Mutations in a minibinder against a HypC/HybG/HupF chaperone

The binder covered a surface of strands and adjoining loops, bearing aliphatic, aromatic and polar side chains, on a bacterial hydrogenase formation chaperone of the HypC/HybG/HupF family. This 85-residue minibinder faced it mainly with its first two helices and the loop between them.

Target sequence: MCLGVPGKVVRVDETSVGVSMGQVSFGGVLKEICLAYTPEVKVGDYVLVHVGFAISKIDEDHANEVLEALRQIGELSDAPEPQAAAPGAPPSDEPAPAG

Starting binder: SDLEDLKMFVRKMIVHVEGNKRDGVIAPLELIRMFLRFFERIERVFPTRIVREMVEAMRRLERERAGYDALARALREILRKLEAQ

Co-folded model of the target and the binder:
Amino acid sequence: MCLGVPGKVVRVDETSVGVSMGQVSFGGVLKEICLAYTPEVKVGDYVLVHVGFAISKIDEDHANEVLEALRQIGELSDAPEPQAAAPGAPPSDEPAPAG
Amino acid sequence: SDLEDLKMFVRKMIVHVEGNKRDGVIAPLELIRMFLRFFERIERVFPTRIVREMVEAMRRLERERAGYDALARALREILRKLEAQ
């Protein structure tokens, strides 16, 4: 398998062709993610996201391990907040105002 | 519409292939298999000639162990055919 950013599926929207789009939460930030490769995914599931697609379903324990690893990498390289979806959106290191 | 949604998904797939070409996160054969499953599901609901052609294209690429460039080229050809509908 490959690297992806884990997120929690909060809504699934089925299209006219029977393939779903999902609203996926990454630390509270919602992004629209294509679920074409992962048709079994339901609300509440965790997915690894790469380039706008959910590439696999993962369980909560694995998602938490990956998120912890990403957080530690971000601490070494100045982790962004809020966490962006992996595809096309690198972690932001732009300084925010103190709030 | 069915056609607009299908075009949308193919466009997203092209972007996904180009991203993977740059970072190598998903190997070409894995992408082809993921796309094959996707198009096979579409075919079950919409068994049109163009959808069957999409499935056949992915099966051919899988047998040939095609790389990212061949996969992207095939998807662009599929999109062109969809846009001509």

All structures and binding effects described here were computed, not measured. Each trial mutated the best design so far and was compared with it.

Trial 1. Asp2Tyr + Arg41Val left predicted affinity about the same and was not kept. Binder Tyr2 hydrogen-bonded to target Ser16 through the backbone and touched target Val17, while binder Val41 gave up the arginine's contacts with target Ala36 and Pro39. Either these contacts mattered little or the changes offset each other.

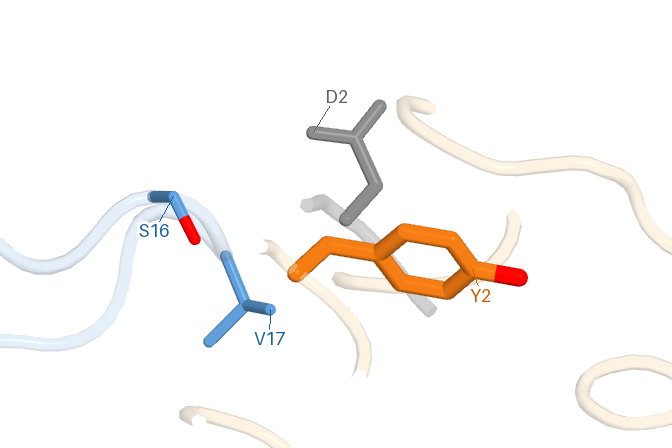
Asp2Tyr near target Ser16 and Val17, with the old side chain gray, the new one orange and target residues blue. Dashes in these pictures mark polar contacts in a single prediction; a bond that most other predictions lack is treated as absent in the text.

Trial 2. Lys12Gln + Val25Ser was predicted to be deleterious and was dropped. The lysine had rested on target Met21 and Phe53, and the valine on target Leu3 and His50. Losing nonpolar surface may have hurt, but the variant could not be placed reliably, leaving its contacts unknown.

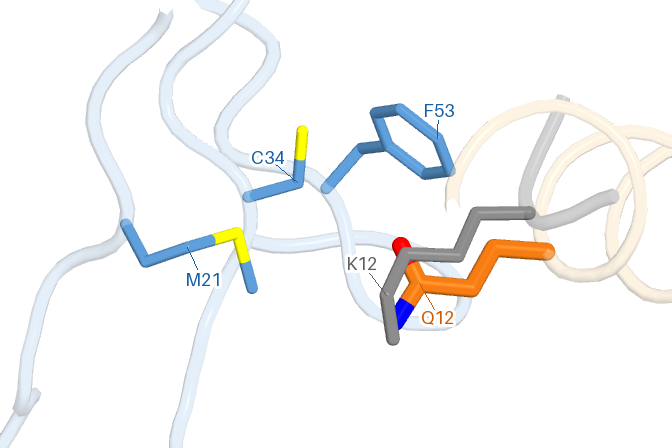
Lys12Gln with target Met21, Cys34 and Phe53.

Trial 3. With Ile26Trp, predicted affinity fell, and the starting design stayed. This loop isoleucine had lain against target Ile55. Tryptophan may have been too bulky there, though the modelled complex was too uncertain to tell.

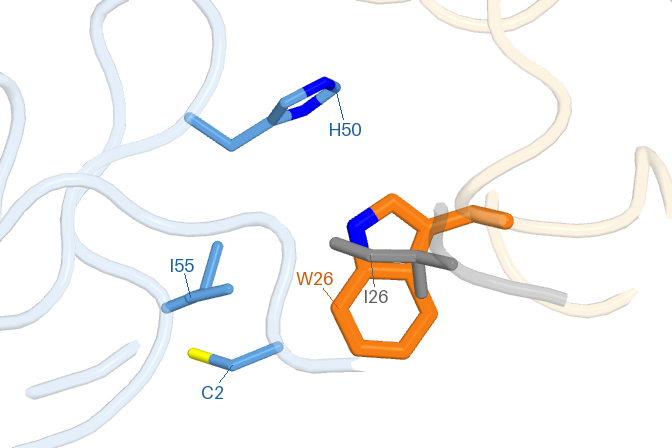
Ile26Trp near target Cys2, His50 and Ile55.

Trial 4. Arg41Glu was predicted to be neutral and was not kept. The arginine had hydrogen-bonded to the backbone of target Ala36 and touched target Pro39; glutamate found no lasting partner. Tolerance of a charge reversal suggested a permissive position, although a new hydrogen bond from binder Asn20 to target His50 may have compensated.

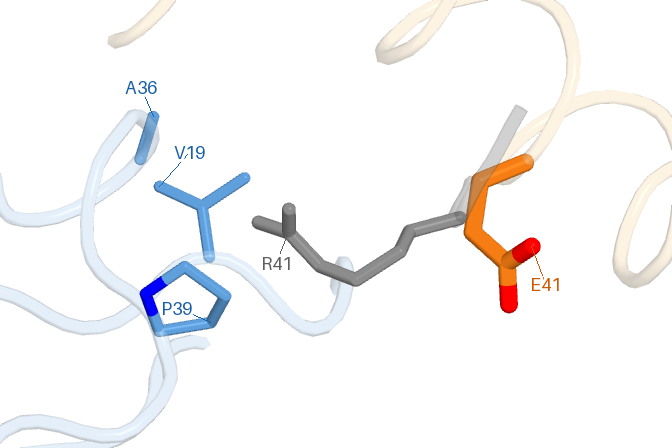
Arg41Glu beside target Val19, Ala36 and Pro39.

Trial 5. Asp2Glu + Phe38Thr raised predicted affinity greatly and became the best design so far. Binder Glu2 bonded to target Ser16, now through the backbone, and added contact with target Val17. On the second helix, a ring lying on target Val19 and Ala36 gave way to a threonine hydrogen-bonded to that alanine's backbone. Binder Asp5, Leu6 and Phe46 gained contacts along target Thr15 to Val17. The smaller side chain may have let the helices settle closer, but neither mutation was tested alone.

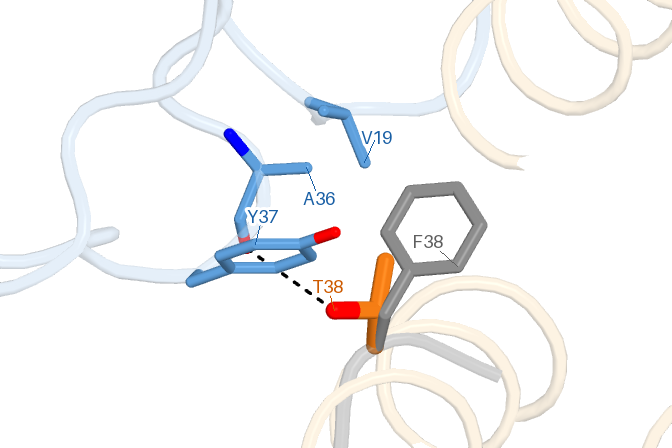
Phe38Thr with target Val19, Ala36 and Tyr37.

Trial 6. Ser1Leu + Met34Phe lowered predicted affinity sharply and was discarded. Leucine lost the serine's backbone hydrogen bond to target Ser16. The methionine had touched target Tyr37 and Ile55, whereas phenylalanine met target Ala36, Tyr37 and Phe53. Binder His16 also lost a hydrogen bond to target His50, so the cost could have arisen at either site.

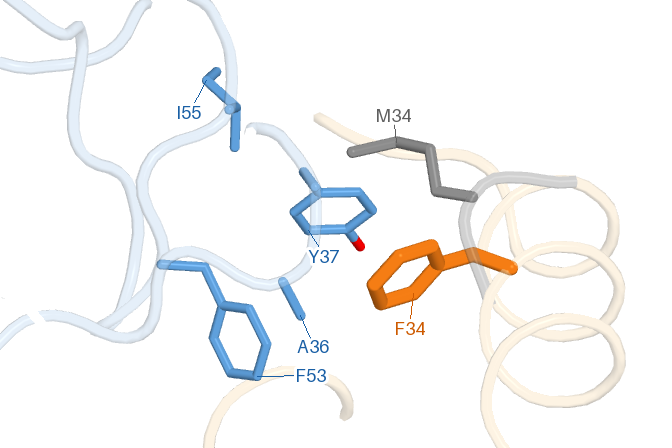
Met34Phe among target Ala36, Tyr37, Phe53 and Ile55.

Trial 7. Asp5Leu made little difference to predicted affinity, so aspartate stayed. Leucine preserved the packing against target Thr15 and Val17 but could not replace the hydrogen bonds to target Ser16. Those bonds appeared dispensable while the packing remained.

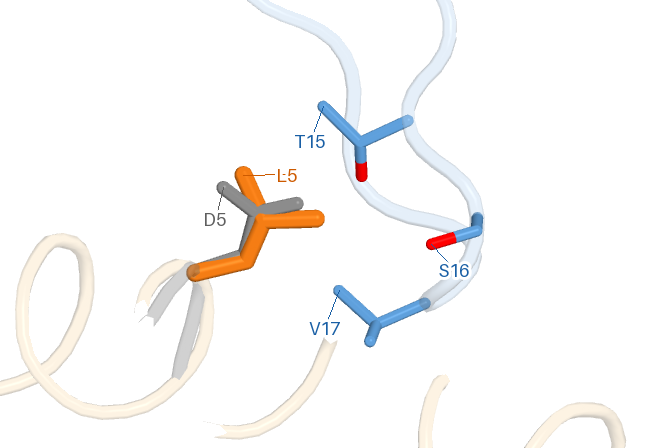
Asp5Leu near target Thr15, Ser16 and Val17, with the old binder laid onto the new pose.

Trial 8. Leu6Lys + His16Val was predicted to be strongly deleterious and was dropped. Lysine only grazed target Val17, where leucine had packed. The histidine had hydrogen-bonded to target Tyr37 and His50 and lain against target Val51 and Phe53; valine reached only that phenylalanine. Both the shortened reach and a charge beside a nonpolar residue were plausible causes.

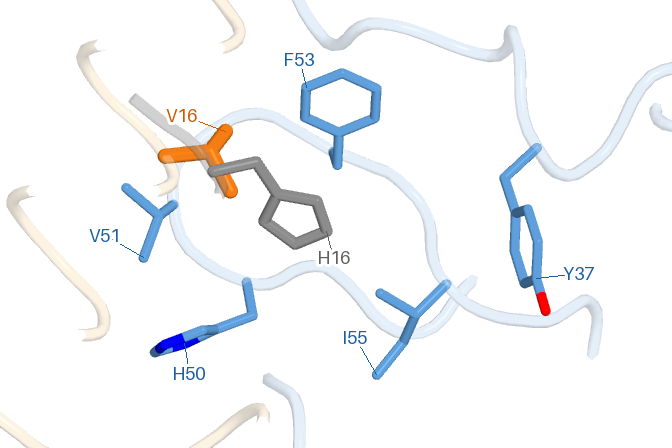
His16Val with target Tyr37, His50, Val51 and Phe53.

Trial 9. Phe35Ile was predicted to be beneficial and joined Asp2Glu + Phe38Thr in the best design so far. Isoleucine packed against target Tyr37, as phenylalanine had. Binder Leu31 now reached that tyrosine too, while binder His16 lost its hydrogen bond to it. A smaller aliphatic side chain probably let the helix fit around the ring more snugly.

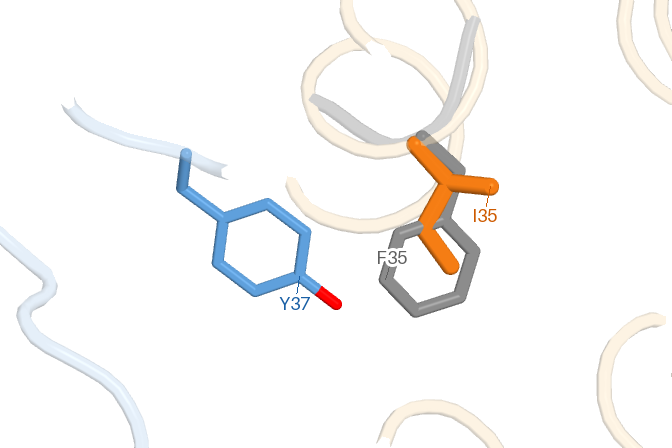
Phe35Ile beside target Tyr37, with the old binder laid onto the new pose.

Trial 10. Phe9Asn lowered predicted affinity and was not kept. The phenylalanine had spanned target Thr15, Val17, Val19, Met21 and Cys34, and asparagine touched only target Val19. A short polar amide was presumably a poor cover for this broad, largely nonpolar patch.

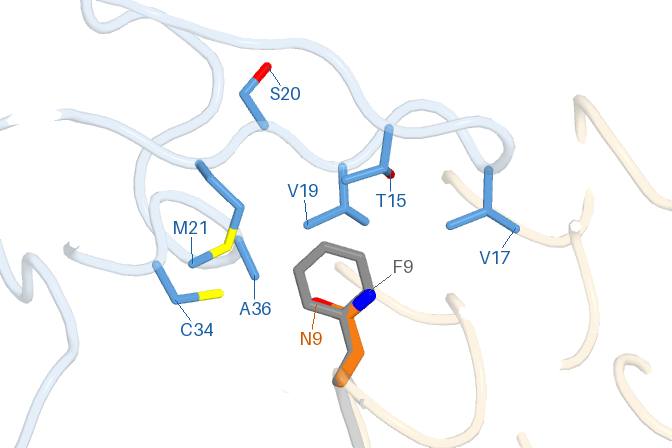
Phe9Asn with target Thr15, Val17, Val19, Met21 and Cys34.

Trial 11. With Ile35Tyr, predicted affinity fell steeply, so isoleucine stayed. The new ring still met target Tyr37, but binder Leu31 no longer did, and binder His16 lost packing and a hydrogen bond at target His50. Aromatic bulk here seemed to disturb the neighbouring contacts, consistent with trial 9.

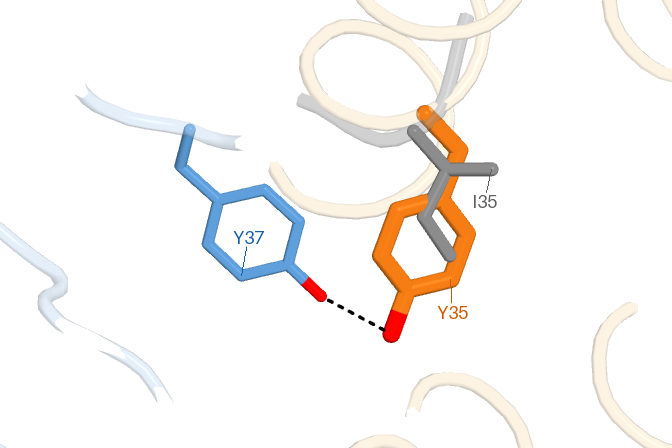
Ile35Tyr beside target Tyr37.

Trial 12. Lys12Ile + Met34Tyr was predicted to be deleterious and was set aside. Isoleucine kept the lysine's contacts with target Met21 and Phe53 and added target Ala89. Tyrosine stayed on target Tyr37 and gained a hydrogen bond to the backbone of target Ile55. However, binder His16 and Leu31 lost the same contacts as in trial 11, which may have outweighed these gains.

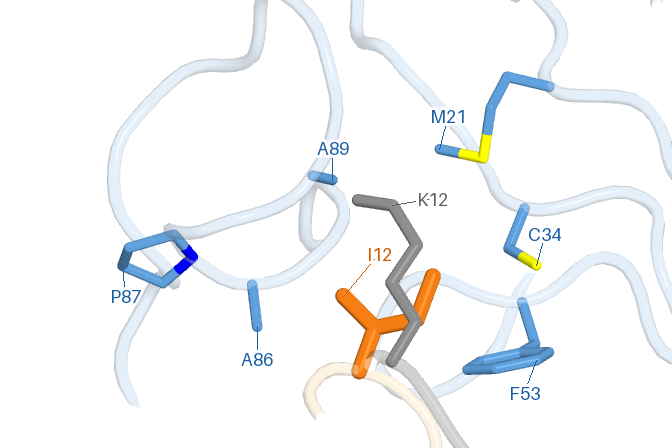
Lys12Ile near target Met21, Phe53 and Ala89.

Trial 13. After Thr38Val, predicted affinity held about level, and threonine was retained. Valine exchanged the hydrogen bond to the backbone of target Ala36 for packing against target Ala36 and Tyr37. The two side chains have similar shapes, so compact size appeared to matter more than the hydroxyl.

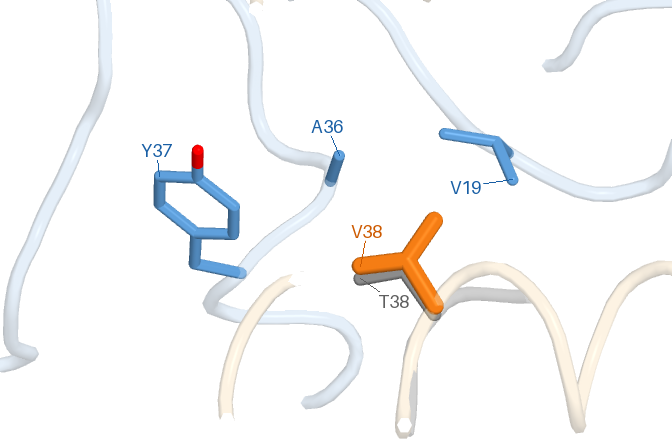
Thr38Val with target Val19, Ala36 and Tyr37.

Trial 14. Asp5Tyr + Phe9Met reduced predicted affinity and was dropped. Tyrosine touched only target Thr15, without the aspartate's bonds to target Ser16, and methionine reached only target Val19. Although nonpolar, methionine did not match the ring's coverage. This agreed with trial 10, but either mutation could have contributed.

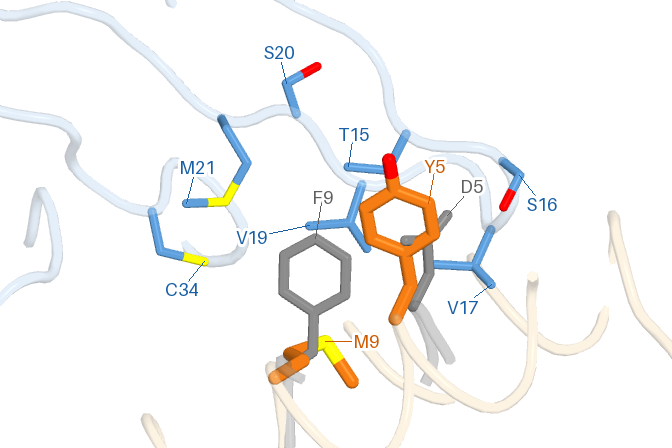
Asp5Tyr + Phe9Met near target Thr15, Ser16, Val17, Val19 and Met21.

Trial 15. Phe9Trp + Ile42Ser brought a large fall in predicted affinity and was discarded. Despite its size, tryptophan contacted only target Val19. Serine replaced the isoleucine's packing against target Val17 and Val19 with a hydrogen bond to the former's backbone. Both changes thinned the nonpolar contact over the same patch, a likely reason for the loss.

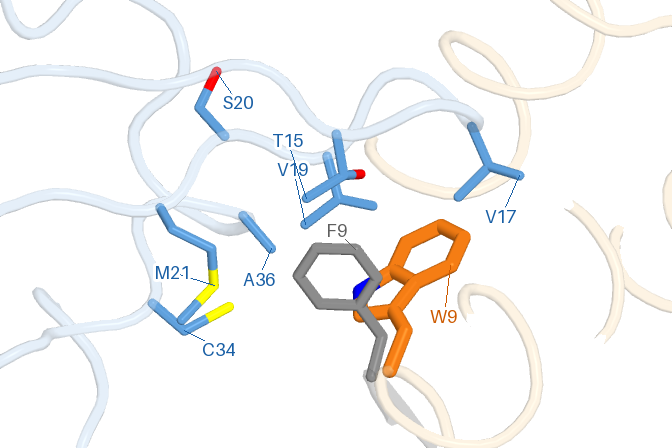
Phe9Trp with target Thr15, Val17, Val19, Met21 and Cys34.

Trial 16. His16Phe + Ile35Trp was predicted to be highly deleterious and was not kept. Phenylalanine lay against target His50, Val51, Phe53 and Ile55 but lacked the histidine's hydrogen bonds. Tryptophan kept contact with target Tyr37 and hydrogen-bonded to it, yet binder Leu31 left that ring and binder Thr38 lost its bond to target Ala36. Lost polar pairing, crowding or both may have been responsible.

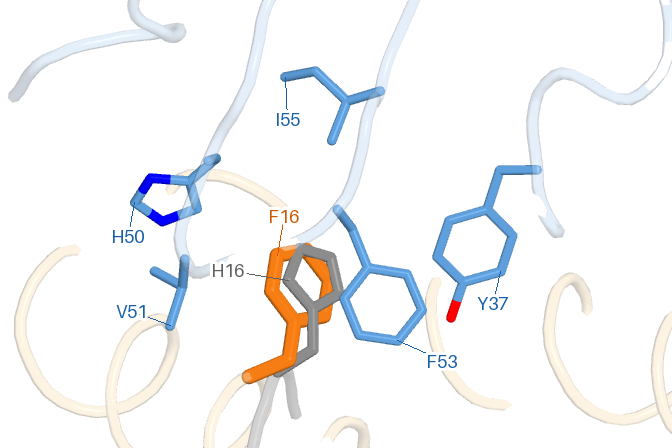
His16Phe among target Tyr37, His50, Val51, Phe53 and Ile55.

Trial 17. Glu2Lys + Phe46Val was predicted to be neutral, leaving the best design so far unchanged. Lysine kept the backbone hydrogen bond to target Ser16 and the contact with target Val17, neither of which requires a particular charge. The new valine still reached target Val17, though no longer target Ser16.

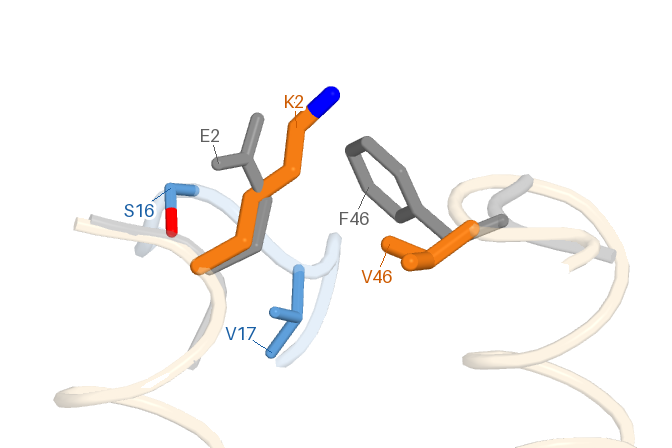
Glu2Lys + Phe46Val beside target Ser16 and Val17.

The best design overall carried Asp2Glu + Phe35Ile + Phe38Thr. Its predicted affinity was far above that of the starting design, and its interface was modelled with confidence.

Final binder: SELEDLKMFVRKMIVHVEGNKRDGVIAPLELIRMILRTFERIERVFPTRIVREMVEAMRRLERERAGYDALARALREILRKLEAQ

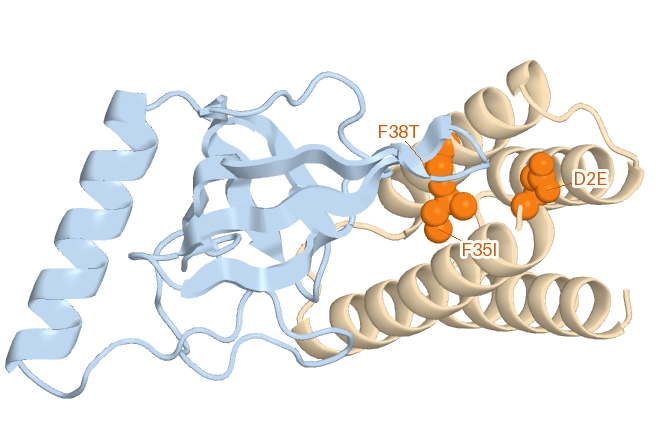
The final complex, with the target pale blue, the binder pale orange and the side chains from Asp2Glu + Phe35Ile + Phe38Thr as orange spheres.

On the binder's first helix, the predictions favored Phe9, whose ring covered the patch around target Val17, Val19 and Met21, and His16, which combined packing with hydrogen bonds at target His50. On the second helix, they favored aliphatic Ile35 against target Tyr37 and a compact threonine or valine at binder position 38, beside target Ala36. They also supported keeping nonpolar binder Leu6, Val25, Ile26, Met34 and Ile42, though the evidence for these, as for His16, came from paired mutations or uncertain models. Binder positions 2, 5, 41 and 46 tolerated some change. The predictions argued against a short polar residue at binder position 9, aromatic bulk at 35 and probably at 34 and 38, and new contacts gained at the expense of the fit around target Tyr37 and His50.